# Fitting a minibinder to an arginine-rich site on an Mrr domain

A surface that mixes arginines with exposed nonpolar side chains poses two chemical problems. A binder has to accommodate flexible, charged groups that are already well solvated, and it has to fit the nonpolar patch closely enough to displace water. The site here, mainly a helix and an adjoining loop, belongs to a bacterial restriction endonuclease type IV Mrr domain-containing protein.

Target sequence: MDQMDHDLGELKDDILERRYRERAFAYFSPLVRRAHVVWGDELAALLEEAVEQGLLLQEEADEVALADVLVRGRRREDGTQVYLVVEVSWGVGISDVQRAGRRASLLAKTGTPTVPMVAGQWISEEAADLGRKMKVRQLIDRRAVSPDSP

Starting minibinder, 88 residues: SVREEFREMFEGYSPRETAAIFLENLDELAASGDEDALEAFRYFLNAHREELGLDEPISDEDIERLAAVAAESEDPIDLVEAVARIRR

A model of the two together, with the target as the first chain:
């Protein structure tokens, strides 16, 4: 029973991650236009170049590579290129928020602005409070939530 | 269904806003071969033709041409202007 609940939770996380990846243009449309998911060989090349240029340590690049969804797009505010660094979990907790913030901060060392995000079906009160404090965007129940929202 | 998925994601958006978002991303959708999204967009445009200011039905070929216009544009382009371009 407990193992089945754990496995079901991981399956839900995987399903959500796939949805955000496949429908990034719609889910992240409040923040960016021309959304492009960066993954696989493209992500590897991005991080390899950053390490070769001395912008990231290898271990920092390895941590950025663990991000659930990485989206490059044009910020609606001013049209500048930005990366959305998204951590996906069905139920978003404090550790998800911390990972999003840390990985976004690491990727920003490459010179392109980043926006840390968490995405899921629900978020704990503690995680929501931390997200507002750390300016980590929240996409909960398919709706983007501004860090400044009540 | 894909149509219902998009309806939920765009809940609270006007048809004009929804069409603009699809158009801004149409080149990526076409390049990735997301036929379900392309069909959903065509259906959406035809369902909202009057409100969007479109005089004639949008065909599959029109979607392909709109994707080409989107690929050429660095900046957002108005839907009616884009349709006018593909029909010149």
């Amino acid at each position: 029973m407990d193992q089945m609940d754990h496995d079901l939770g991981e399956l839900k996380d995987d399903i959500l991650e796939r949805r955000y990846r496949e429908r990034a243009f719609a889910y992240f449309s409040p923040l960016v236009r021309r959304a492009h998911v960066v993954w696989g060989d493209e992500l590897a090349a991005l991080l390899e170049e950053a390490v070769e240029q001395g912008l990231l340590l290898q271990e920092e690049a390895d941590e950025v590579a663990l991000a659930d969804v990485l989206v490059r797009g044009r910020r609606r505010e001013d049209g500048t290129q930005v990366y959305l660094v998204v951590e996906v979990s069905w139920g978003v907790g404090i550790s998800d928020v911390q990972r999003a913030g840390r990985r976004a901060s690491l990727l920003a060392k490459t010179g392109t602005p980043t926006v840390p995000m968490v995405a899921g079906q629900w978020i704990s009160e503690e995680a929501a409070d931390l997200g507002r404090k750390m300016k980590v965007r929240q996409l909960i129940d398919r709706r983007a939530v501004s860090p400044d929202s009540p | 269904s894909v149509r219902e998925e998009f309806r939920e994601m765009f809940e609270g958006y006007s048809p004009r806003e929804t069409a603009a978002i699809f158009l801004e991303n149409l080149d990526e959708l076409a390049a990735s071969g997301d036929e379900d999204a392309l069909e959903a967009f065509r259906y959406f445009l035809n369902a909202h033709r009057e409100e969007l200011g479109l005089d004639e039905p949008i065909s599959d070929e029109d979607i392909e041409r709109l994707a080409a216009v989107a690929a050429e544009s660095e900046d957002p382009i108005d839907l009616v202007e884009a349709v006018a371009r593909i029909r010149r």

Binder helices 1 and 2 lie against the target helix around R23, F25 and A26, while helix 2 and a later binder loop meet target R33 and R34. Each variant is made from the running best, initially the starting design, and compared with it. All structures and outcomes come from computation, not experiment.

## S32R

Binder S32, in helix 2, has no lasting contact with the target. Substituting arginine gives a better binder, as predicted by the modelling, and S32R is carried forward.

R32 hydrogen-bonds to the backbone of target E22, despite lying near the like charge of target R23. Elsewhere, the backbone of binder E24 gains a hydrogen bond to target R34, that of binder S73 loses one, and binder E5 loses its salt bridge to target R23. With so much shifting, the source of the gain is uncertain.

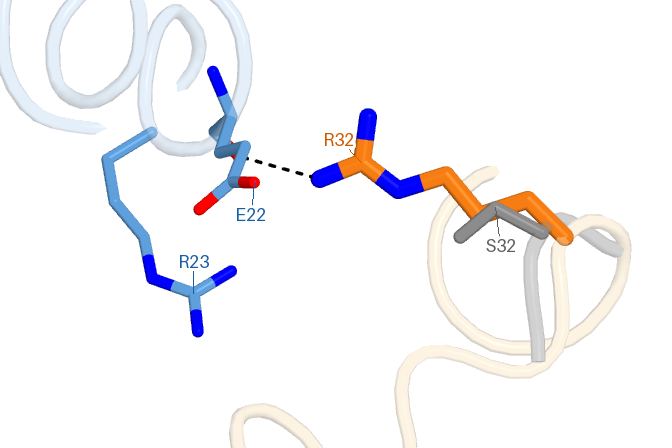
S32R near target E22 and R23, with the old side chain in gray, the new one in orange and target residues in blue. Each close-up shows one of several predicted models, with close polar atoms joined by dashes; some don't hold up in repeat predictions, and the text doesn't count them.

## A31E

Neighboring binder A31 also lacks a stable partner on the target. After A31E, predicted binding remains comparable. The glutamate finds no partner either, suggesting that negative charge alone adds little here. Alanine stays.

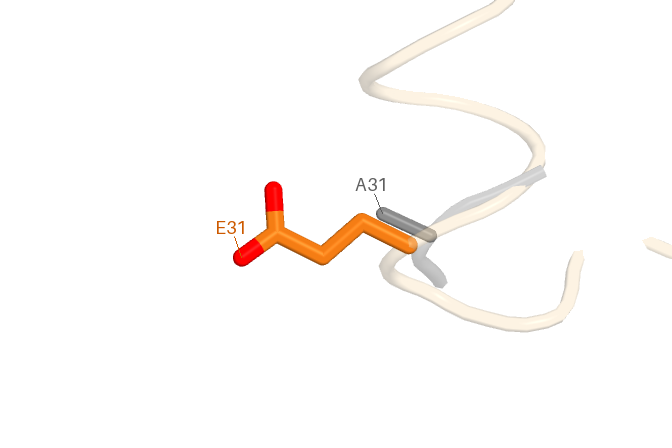
A31E, with no target residue close enough to draw.

## S73E

Binder S73, a loop residue that only grazes target R34, becomes glutamate. In the prediction, this variant matches the running best. E73 is just as marginal a contact and forms no salt bridge, so serine is kept.

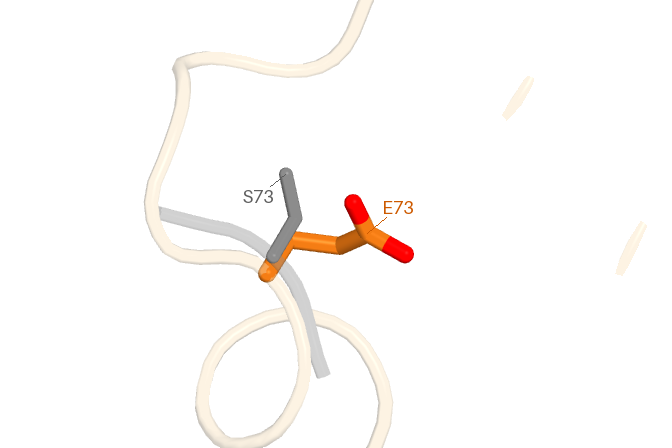
S73E, with no target residue within drawing range.

## M9F

Binder M9, in helix 1, rests against target R23, A26 and Y27. Against the running best, M9F likely loses on predicted binding. Phenylalanine meets the same residues, so contacts alone do not explain the loss. A rigid ring may fit this spot less well than an aliphatic chain.

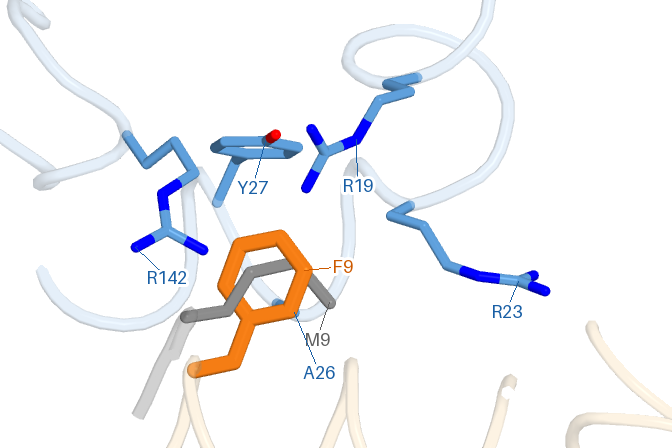
M9F among target R19, R23, A26, Y27 and R142.

## M9L

The same methionine, lying against target R23, A26 and Y27, now becomes leucine. For this variant, the computed affinity improves, and M9L joins S32R in the running best.

Leucine keeps those partners, and binder E5 regains its salt bridge to target R23. Less flexible than methionine and smaller than phenylalanine, leucine may fill the space with little crowding and less loss of freedom on binding.

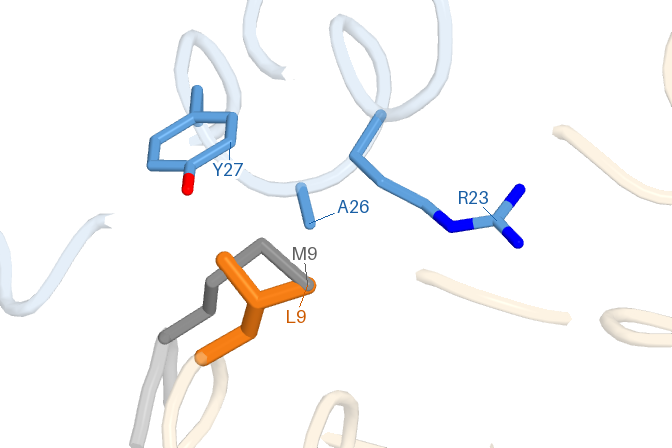
M9L beside target R23, A26 and Y27.

## E11D

Consider E11D, which shortens a binder loop residue with no persistent target contact. Relative to the running best, the modelled affinity is neither raised nor lowered. Aspartate keeps the charge and is equally unengaged, which probably explains the tie. E11 stays.

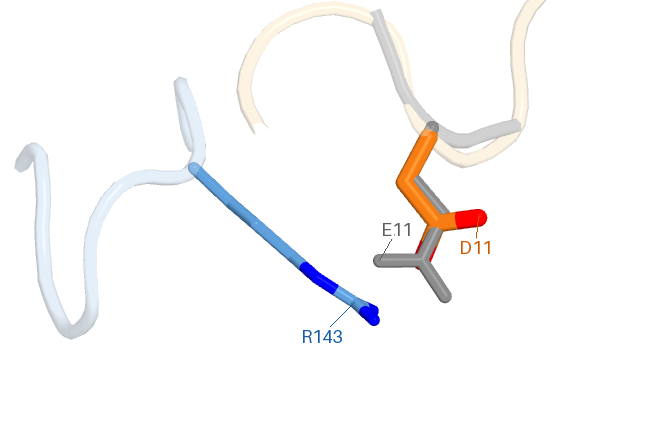
E11D with target R143.

## I21M

Binder I21, in helix 2, sits against target S29. Changing it to methionine yields a binder predicted to be worse.

M21 still reaches target S29, but binder Y13 loses its hydrogen bond to that serine. Binder L9 also parts from target R23, and binder N25 from the backbone of target R34, although binder F6 gains contact with target A26. The compact, branched isoleucine may help seat its neighbors, and it is retained.

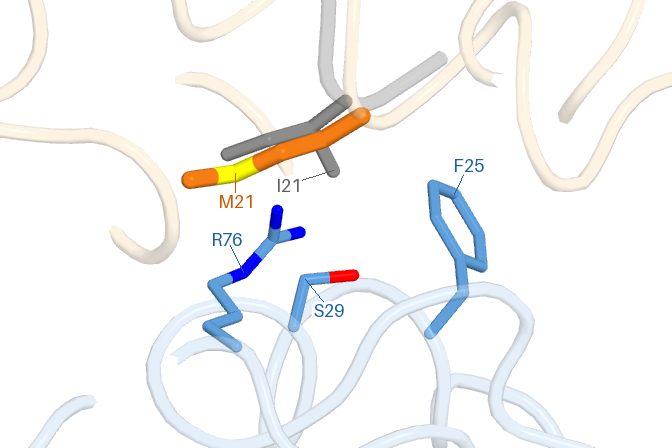
I21M with target F25, S29 and R76.

## L29M

Binder L29, in helix 2, leans on the ring of target F25. After L29M, computed binding deteriorates. Methionine touches the same ring, so the cause may be a looser fit or the cost of ordering a more flexible chain. Leucine stays.

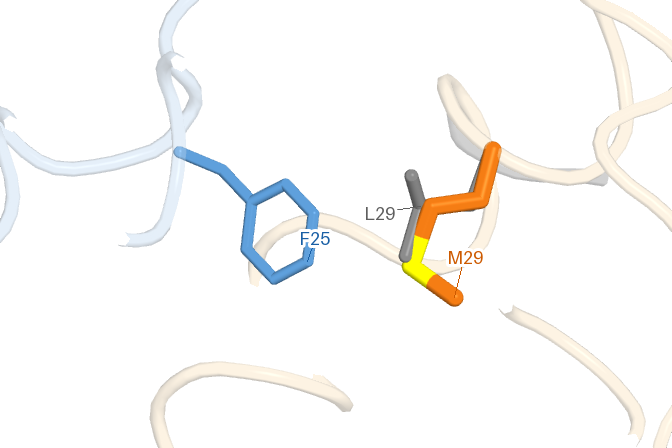
L29M beside target F25.

## R32D

R32D reverses the charge of the binder arginine that bonds to the backbone of target E22, near target R23. The variant is predicted to match the running best, which keeps R32.

Aspartate makes no lasting target contact. Relief of charge repulsion might offset the lost hydrogen bond, or that bond may simply be worth little.

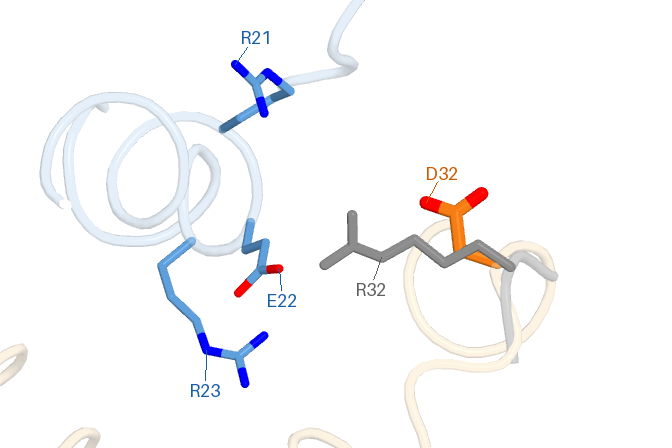
R32D with target R21, E22 and R23.

## I21W

Tryptophan replaces binder I21, which nestles against target S29. This substitution likely loses to the running best on predicted binding, and by a large margin.

The modelling yields no reliable bound arrangement, so no new contacts can be described. Together with I21M, this suggests that the position has little room for a longer or bulkier side chain.

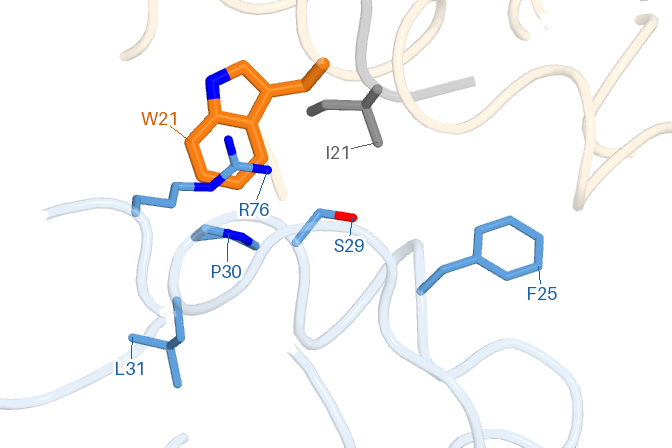
I21W with target F25, S29, P30, L31 and R76.

## S73L

In the model of the current running best, binder S73 again hydrogen-bonds to target R34 through its backbone. For the S73L variant, the expected affinity holds steady. Leucine only brushes that arginine, so the bond appears dispensable. Serine remains.

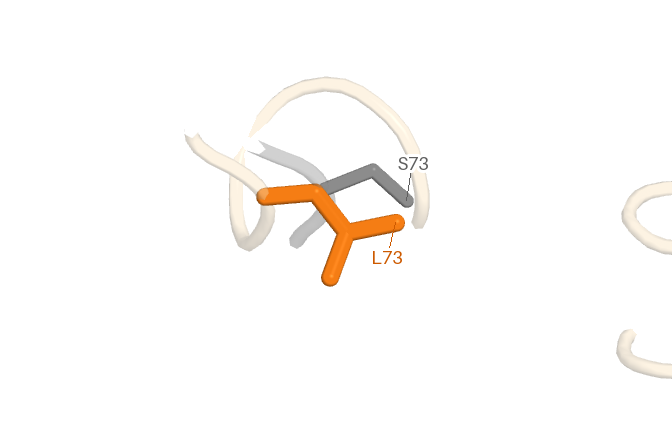
S73L, with no target residue near enough to show.

## E5D

Consider E5D, in binder helix 1, where glutamate currently forms salt bridges with target R19 and R23. The predicted affinity neither rises nor falls.

The shorter aspartate holds on to neither arginine. These salt bridges may do little more than repay the cost of pulling their charges away from water. E5 is kept.

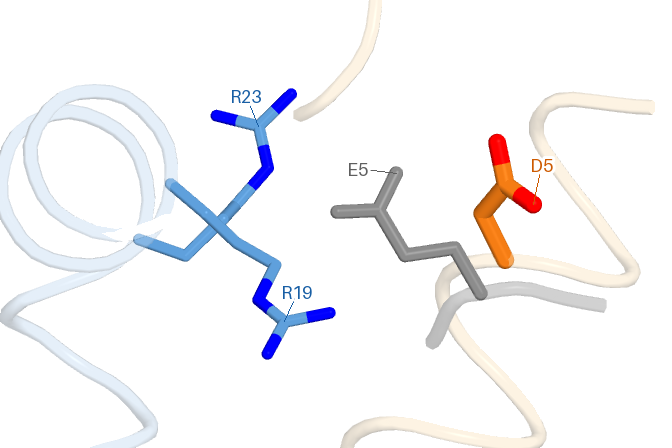
E5D with target R19 and R23.

## F10L

Binder F10, in helix 1, covers target A26. Leucine in its place makes a far worse binder in the prediction.

L10 still touches that alanine, but so small a target side chain may need a broad ring to fill the space above it. Phenylalanine could also support the binder's own fold. F10 stays.

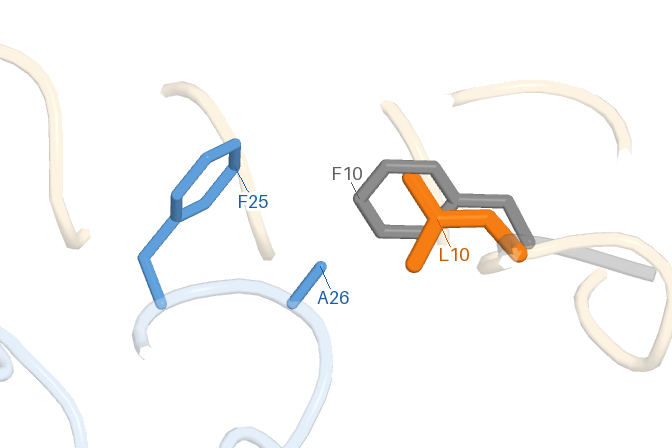
F10L beside target F25 and A26.

## R32E

Glutamate replaces binder R32, which bonds to the backbone of target E22 and lies near target R23. Modelled binding remains comparable, and R32 is retained.

E32 hydrogen-bonds to target H36 instead. Arginine, aspartate and glutamate thus fare alike with different contacts, so neither positive charge nor a particular hydrogen bond accounts for the earlier gain over serine.

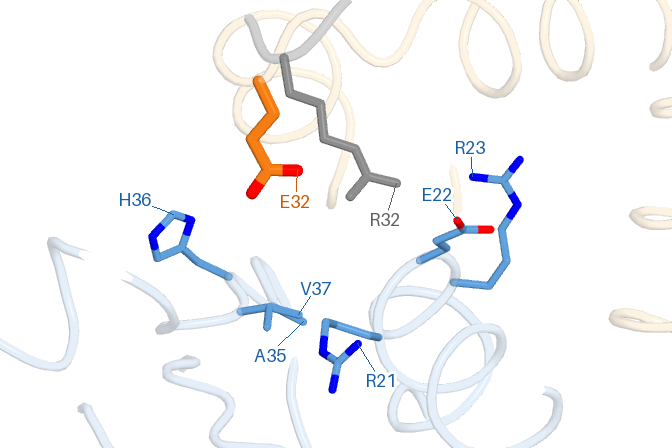
R32E with target R21, E22, R23, A35, H36 and V37.

## E8D

Binder E8, in helix 1, lies against target R143. In computed binding, E8D is level with the running best. Aspartate makes only glancing contact with target R142, suggesting that this edge of the interface contributes little. E8 stays.

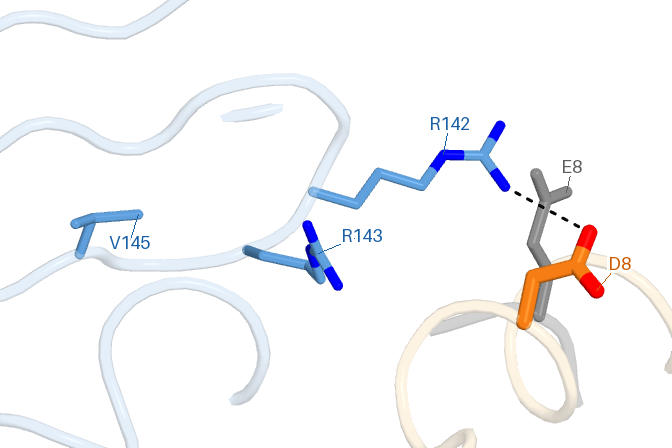
E8D near target R142, R143 and V145.

## E24D

Binder E24, in helix 2, rests on target R33 and forms a salt bridge with target R76. Against the running best, E24D likely wins on predicted binding, and it is carried forward.

Aspartate still lies against target R33 and now directs its salt bridge there, while its backbone hydrogen-bonds to target R34. Binder E74 also settles against R34. The shorter acid plausibly lets the target loop sit more snugly, with packing and charge pairing focused on the same arginine.

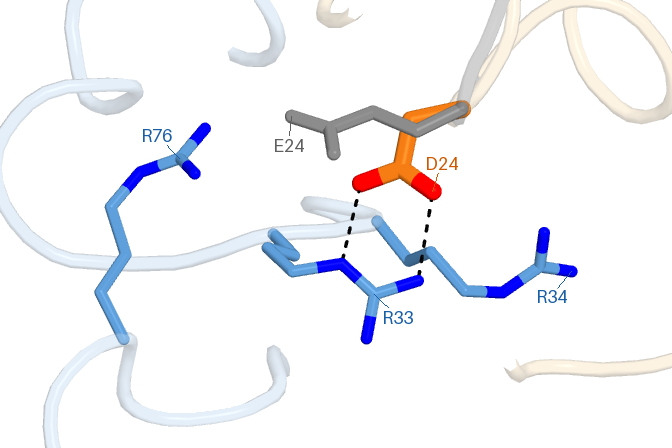
E24D with target R33, R34 and R76.

## E74R

Binder E74, in a loop, hydrogen-bonds through its backbone to target R33, lies against target R34 and forms a salt bridge with the target's own R74. For the E74R variant, the predicted affinity declines.

The new arginine only skims target R33, and binder D24 no longer packs against that residue. A positive charge probably meets repulsion among these target arginines. E74 stays.

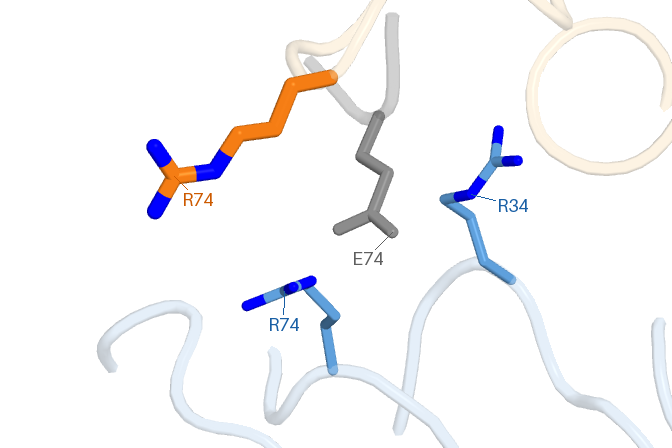
Binder substitution E74R with target R34 and R74.

## S32R, M9L and E24D together

The overall best design carries S32R, M9L and E24D. It is predicted to bind far better than the starting design, and its interface is modelled with confidence.

Final sequence: SVREEFRELFEGYSPRETAAIFLDNLDELAARGDEDALEAFRYFLNAHREELGLDEPISDEDIERLAAVAAESEDPIDLVEAVARIRR

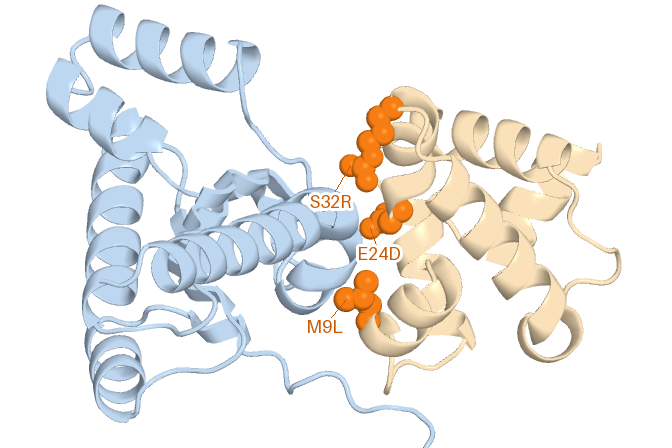
The final complex, with the target in pale blue, the binder in pale orange and the side chains that differ from the start as orange spheres.

## What this target wants from a binder

Along the target helix, the predictions favor nonpolar side chains of particular shapes: leucine at binder position 9, phenylalanine at 10, isoleucine at 21 and leucine at 29. Binder F6, F22 and N25 also surround target F25, though no variant tests them.

At the target's arginine-rich loop, they favor well-placed acids: aspartate at binder position 24, paired with target R33, and glutamate at 74, paired with target R74. At binder position 32, arginine is preferred to serine, but either acid does about as well. Binder positions 5, 8, 11, 31 and 73 tolerate the substitutions tried, without benefit.

The predictions argue against methionine at binder positions 9, 21 and 29, bulky rings at 9 and 21, trading the ring at 10 for leucine, and a positive charge at 74.